Editing a minibinder against ribonuclease VapC

The target is VapC, a bacterial ribonuclease known as the toxin in toxin–antitoxin systems.

Target sequence: MPSMNPAERVFLDAGLFIGALLAGDPRHVEARGIVEAARQGRLAACTSVGVLAEVYAALTWVGALPPQRPVDAAAAVRALAAVPSGILTLETGLPAGLRMLELAARHGLTARRIHDARHAATALVCGVYRVFTYDSEDWQVFSPDGIVIAGPPSVLQVPTH

Starting binder: SSVYLTENEKKDYLNIAEVVLEENPGFKKLKKAFEELRRIFEDPDSTSEEFNRALLKFLEIAQ

Modelled complex:
């Protein structure tokens, strides 16, 4: 069957949410616009529980300026995805876990990169192939598996002369 | 090499730009940049490169 996604649903990586949440982030205006459009249903978007955990980790990291308290970080992450939101949060069950192991083995990904494989596997088993990410080199390893980096505009839209 | 955008991709980016504009009421330069982006989106003779250039200009003004 052809894809059932009317606007080709896009998986949002953690950097989109981190940039949207942090007003001082150089990506803030673009990332916030994307995340808010997704929350309003004006961009057909998804993410995963693993990405939300990564966002929480970034907000509470000791090197953040300032690190957020756990209760504040949890509230911020919850507000992105759980309160009436157009962003579909994909579950990572056993099929995604097994695909993660297959992807990690195929591409030689070890402990530092296993969560990248988890994110890609979650998207792939749910039939999502398009990704917005600021870490395009990390995601490009999954291009043979069908992943297409579709944005954000600043990452994808560099003209060649 | 050229960048090709489907009509759905252009619409998605236009929606994103509109959200950015709505969050910046009274920013006249940004509104003019958005109106140019929408004009290019609605122009059947425009190219994906023209759209991409207008979008990146809009985002540059917005930051």
């Amino acid at each position: 069957m052809p894809s059932m996604n009317p606007a080709e649903r896009v998986f949002l990586d953690a950097g989109l949410f981190i940039g949207a949440l942090l007003a001082g982030d150089p990506r803030h205006v673009e990332a916030r616009g994307i995340v808010e459009a997704a929350r309003q249903g004006r961009l057909a978007a998804c993410t995963s529980v693993g990405v939300l955990a990564e966002v929480y980790a970034a907000l509470t990291w000791v090197g953040a300026l300032p690190p957020q308290r756990p209760v504040d970080a949890a509230a911020a992450v919850r507000a992105l995805a759980a309160v009436p939101s157009g962003i579909l949060t994909l579950e990572t069950g056993l099929p995604a876990g097994l695909r993660m192991l297959e992807l990690a083995a195929r591409h030689g990904l070890t402990a530092r990169r296993i969560h990248d494989a988890r994110h890609a596997a979650t998207a792939l088993v749910c039939g999502v192939y398009r990704v917005f990410t600021y870490d395009s080199e990390d995601w490009q390893v999954f291009s043979p598996d069908g992943i297409v980096i579709a944005g954000p505009p600043s990452v994808l839209q560099v003209p060649t002369h | 090499s050229s960048v090709y955008l489907t009509e759905n991709e252009k619409k998605d980016y236009l929606n994103i730009a509109e959200v950015v504009l709505e969050e910046n009421p009274g920013f006249k330069k940004l509104k003019k940049a958005f109106e140019e982006l929408r004009r290019i989106f609605e122009d059947p003779d425009s190219t994906s490169e023209e759209f991409n250039r207008a979008l990146l200009k809009f985002l540059e003004i917005a930051q």

The site on the target combines nonpolar residues (Ile34, Leu43, Phe132, Pro153, Leu156) with charged ones (Glu30, Arg32, Glu36, Arg42, Arg130). The 63-residue minibinder meets it with its first and third helices. None of these binders has been made or assayed, so every structure and outcome is computed. Each design edits the binder's parent sequence, meaning the best so far, and is compared with it.

1. What does D12E + V20S + A62S do? Result: the calculation strongly disfavors it, and the parent stays. In the parent, binder Asp12 rests against target Leu43, while Val20 and Ala62 graze target Val29. The edits lengthen an acid and make two nonpolar positions polar. No reliable bound structure emerges, so the cause cannot be traced.

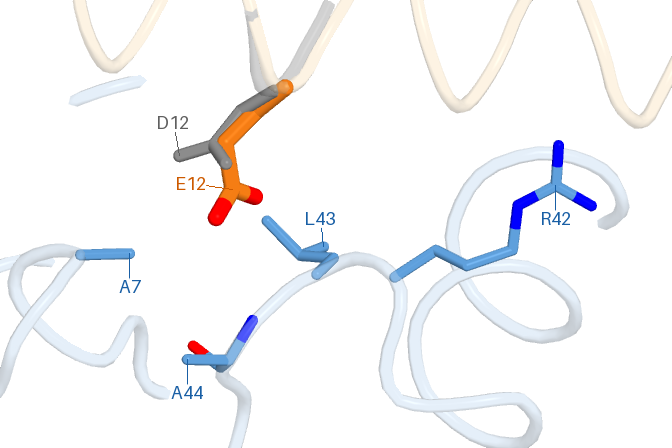
D12E on the parent pose near target Arg42 and Leu43, with the old side chain gray, the new one orange and target residues blue. These views use one predicted model apiece and draw its polar contacts as dashes; some don't hold up in repeat predictions, and the text doesn't count them.

2. How does E18L + L59K fare? Result: predicted binding is far weaker, and both edits are dropped. Binder Glu18 forms a salt bridge with target Arg42, which leucine cannot do. Binder Leu59 lies against target Glu30 and Pro153, and lysine puts a charge there. Either could be costly, but the new pose is too uncertain to tell.

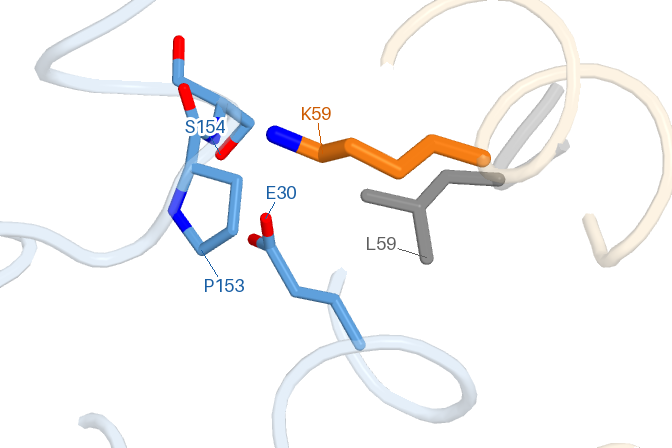
L59K on the parent pose, with target Glu30, Pro153 and Ser154.

3. What follows from E9W? Result: computed binding falls sharply, so the parent is kept. Binder Glu9 pairs with target Arg130. Tryptophan removes the charge and adds a large ring. With no dependable pose, lost pairing and crowding both remain possible explanations.

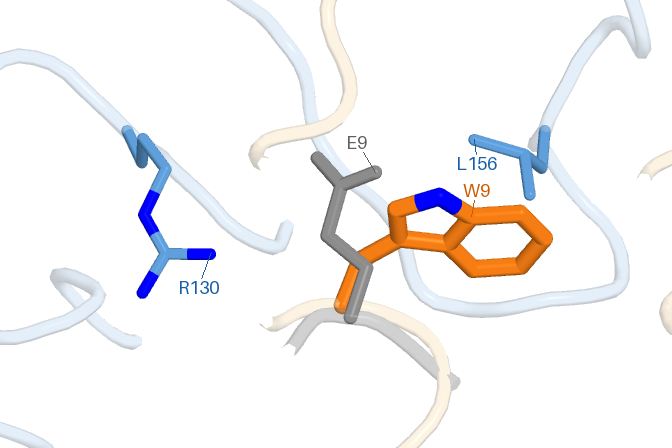
E9W with target Arg130 and Leu156.

4. What is the effect of E9D + E23D + E49V? Result: predicted binding is about the same, and the parent stays. The shorter binder acids Asp9 and Asp23 keep their salt bridges to target Arg130 and Arg32, respectively. Binder Val49 only brushes target Val158, and Asn52 loses its packing against target Gln157. Both salt bridges appear to tolerate a shorter reach.

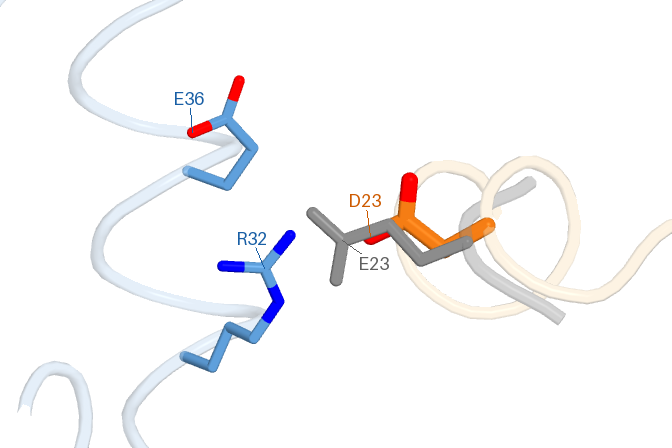
E23D with target Arg32 and Glu36.

5. What happens with E23M? Result: the design is predicted to bind better and becomes the parent. Binder Glu23 pairs with target Arg32 but also sits near the like charge of target Glu36. Neutral, flexible methionine lies against both. Relief from repulsion, together with this packing, probably outweighs the lost salt bridge.

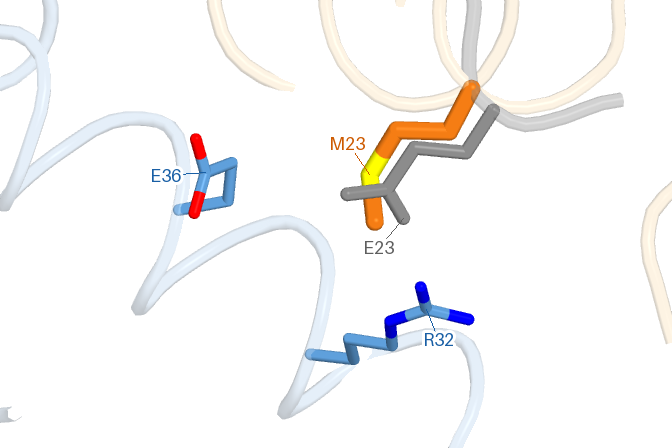
E23M with target Arg32 and Glu36.

6. How does N15G affect the interface? Result: computed binding goes down, and the edit is discarded. Binder Asn15 packs against target Arg42 and hydrogen-bonds to its backbone, whereas glycine hardly reaches it. The loss of side-chain contact is a likely cause, and glycine also tends to destabilize helices.

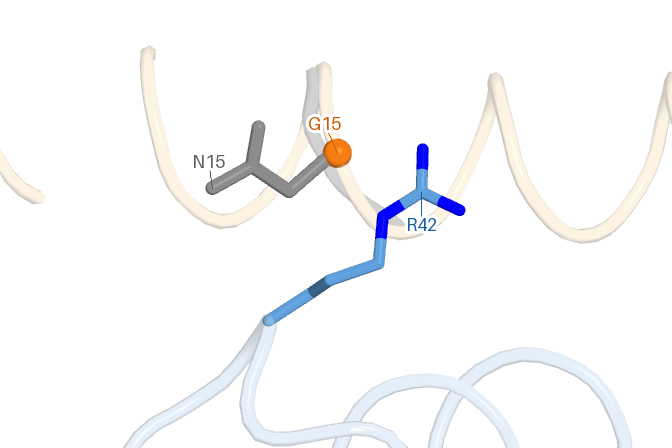
N15G with target Arg42.

7. What comes of E22M + M23Q + A62V? Result: the design is predicted to bind much worse and is set aside. Binder Met22 loses the salt bridge to target Arg42, and Gln23 only skims target Arg32 and Glu36. Binder Val62 gains packing on target Val29, but this and other new contacts apparently fail to offset the two losses.

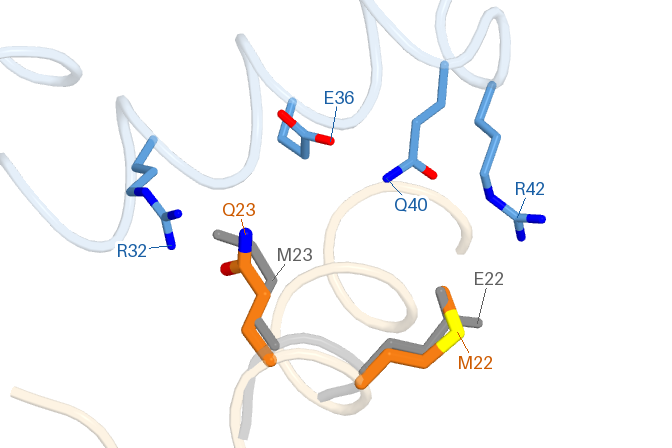
M23Q and E22M with target Arg32, Glu36, Gln40 and Arg42.

8. What does D12E + Y13F + N15I do? Result: the calculation favors it, and all three edits carry forward. Binder Glu12 keeps contact with target Leu43 and takes over the salt bridge to target Arg130 from Glu9. Lacking tyrosine's hydroxyl, binder Phe13 gives up a hydrogen bond to the backbone of target Ala150, and its ring moves from target Phe132 and Pro153 to Pro153 and Leu156. Binder Ile15 packs against target Arg42 without a hydrogen bond. Nonpolar packing may compensate for both lost bonds, though no edit can be credited alone. D12E also appears in design 1, so its partners matter.

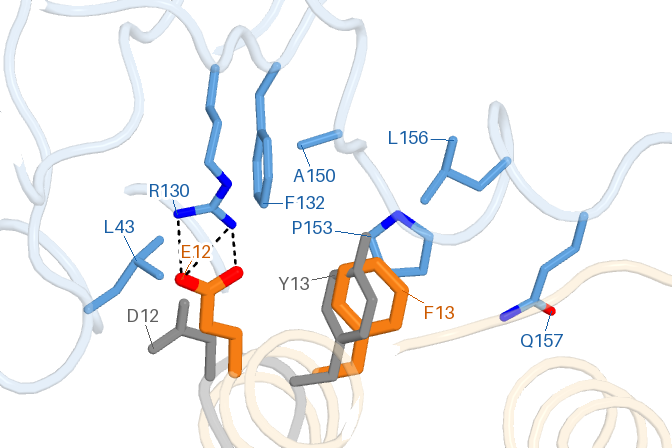
Y13F and D12E with target Leu43, Arg130, Phe132, Pro153 and Leu156.

9. How does F13W + E22W fare? Result: predicted binding is much weaker, and the parent stands. Tryptophan may be too large for the spot binder Phe13 fills beside target Pro153 and Leu156, and it cannot replace the salt bridge from binder Glu22 to target Arg42. No trustworthy pose is available to separate these ideas.

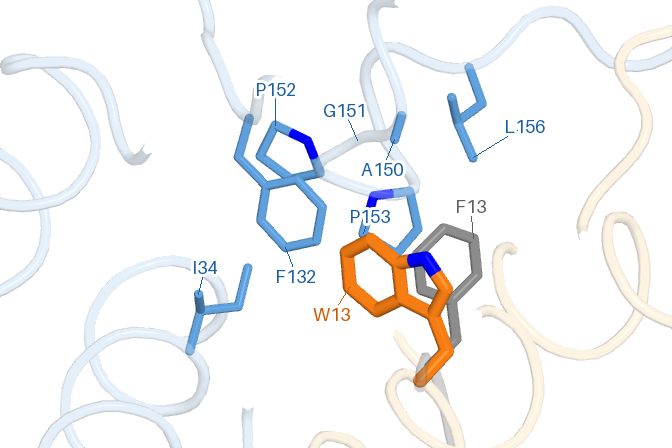
F13W with target Ile34, Phe132, Pro153 and Leu156.

10. What is the effect of N8L + L59F? Result: computed binding goes up, making this the new parent. Binder Asn8 hardly meets target Arg130, while leucine packs against both it and target Glu8. Binder Leu59, by now only loosely touching target Glu30 and Pro153, gives way to a ring that rests on Glu30. Charged side chains have nonpolar stems, and covering them plausibly helps, though each edit's share is unknown.

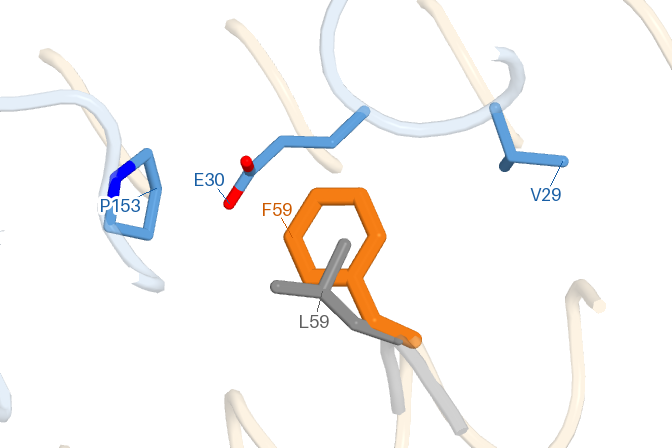
L59F with target Val29, Glu30 and Pro153.

11. What follows from L8Q + I16L + E22I? Result: it is heavily disfavored by the calculation, and nothing is kept. Binder Gln8 and Ile22 make no lasting target contact, giving up the packing on target Glu8 and Arg130 and the salt bridge to Arg42. Binder Leu16 retains target Ile34 and Phe132 and adds Leu43, so the other two edits are the likelier causes.

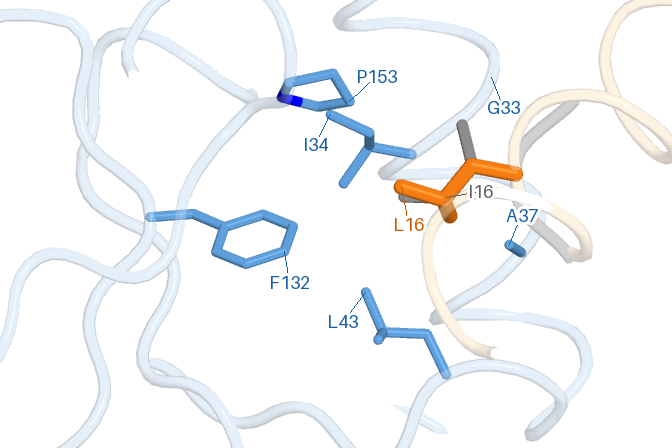
I16L with target Ile34, Ala37, Leu43 and Phe132.

12. What happens with L56K? Result: computed binding is essentially unchanged, and the parent stays. Binder Leu56 packs against target Gln157, which lysine merely brushes. This contact seems to contribute little.

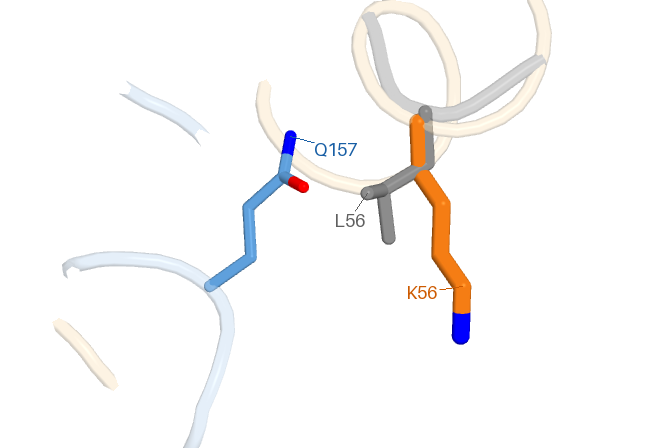
L56K with target Gln157.

13. What does M23E do? Result: the design is predicted to bind worse, so methionine remains. Binder Glu23 packs against target Arg32 and Glu36 and restores the salt bridge to Arg32, but again brings a negative charge near Glu36. Contacts elsewhere shift too, with binder Phe13, Leu55 and Phe59 each losing one. This mirrors design 5 and supports repulsion as the explanation.

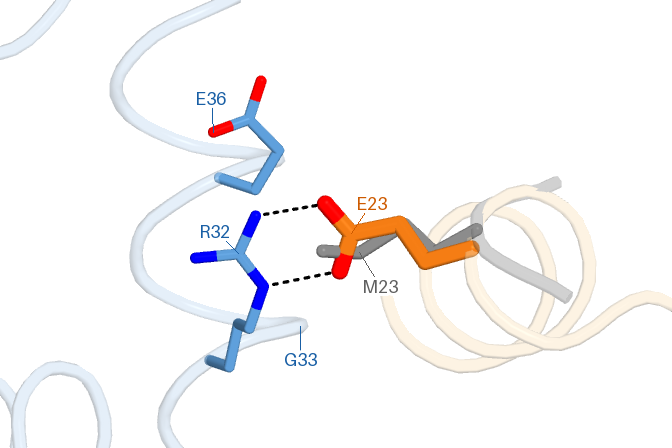
M23E with target Arg32, Gly33 and Glu36.

14. How does L8F + V20L + N52L fare? Result: predicted binding holds roughly level, and the parent is retained. Binder Phe8 keeps leucine's partners, Leu20 packs against target Val29, and Leu52 moves from target Gln157 to Pro153 and Leu156. The contacts do not explain why the added packing brings no gain.

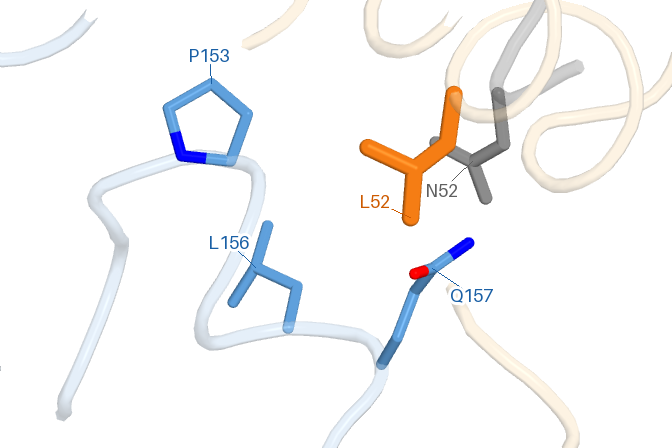
N52L with target Pro153, Leu156 and Gln157.

15. What comes of S1N? Result: the calculation shows no clear preference, so serine stays. Neither residue at the binder's tip holds contact with the target. Binder Val3 gains packing on target Leu156, without evident benefit.

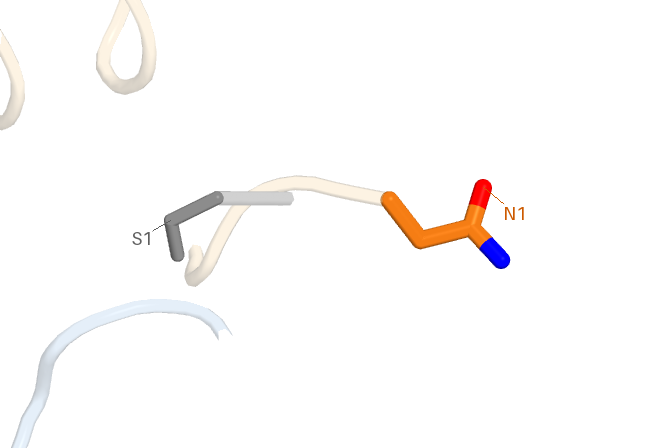
S1N, with the old binder overlaid on the new pose and no target residue close enough to draw.

16. What is the effect of F59Y? Result: predicted binding is much the same, and the edit is not adopted. Binder Tyr59 keeps the contact with target Glu30 and adds Val29. The position appears to accept either ring.

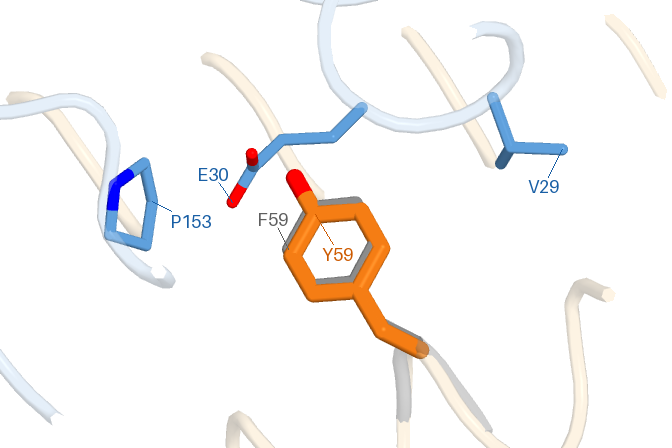
F59Y with target Val29, Glu30 and Pro153.

The best overall is design 10, which carries N8L + D12E + Y13F + N15I + E23M + L59F. It has a confidently modelled interface and is predicted to bind far better than the start.

Final binder: SSVYLTELEKKEFLIIAEVVLEMNPGFKKLKKAFEELRRIFEDPDSTSEEFNRALLKFFEIAQ

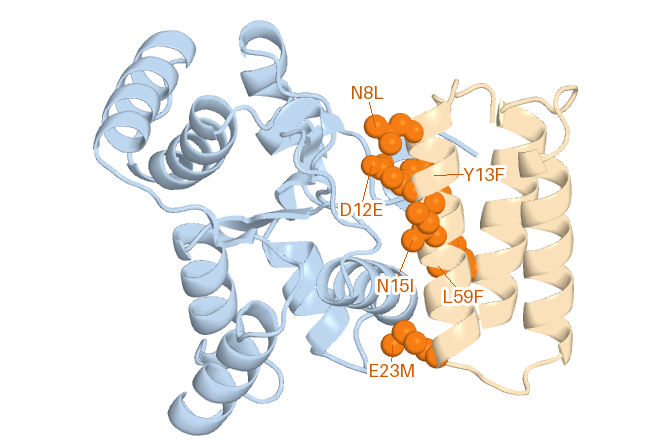
The final complex, with the target pale blue, the binder pale orange and side chains that differ from the start as orange spheres.

The predictions favor a first helix that combines nonpolar packing with well-placed acids. Binder Phe13 and Ile16 cover the target's nonpolar patch, Ile15 and Val19 lie against target Arg42, and leucine or phenylalanine at binder position 8 covers target Glu8 and Arg130. Methionine is preferred to glutamate at binder position 23, where it faces opposite charges. Target Arg130 pairs with an acid at binder position 9 or 12, and target Arg42 with binder Glu18 and Glu22. On the third helix, Leu55 meets target Pro153 and either phenylalanine or tyrosine suits position 59, while position 56 is tolerant.

The calculations argue against glycine at binder position 15, a return to glutamate at 23 and, while it holds the Arg130 salt bridge, replacing Glu9 with tryptophan. Every design that replaces Glu18 or Glu22 is predicted to bind far worse, although always alongside other edits. Tryptophan at 13, lysine at 59 and glutamine at 8 or 23 are suspect on similarly shared evidence.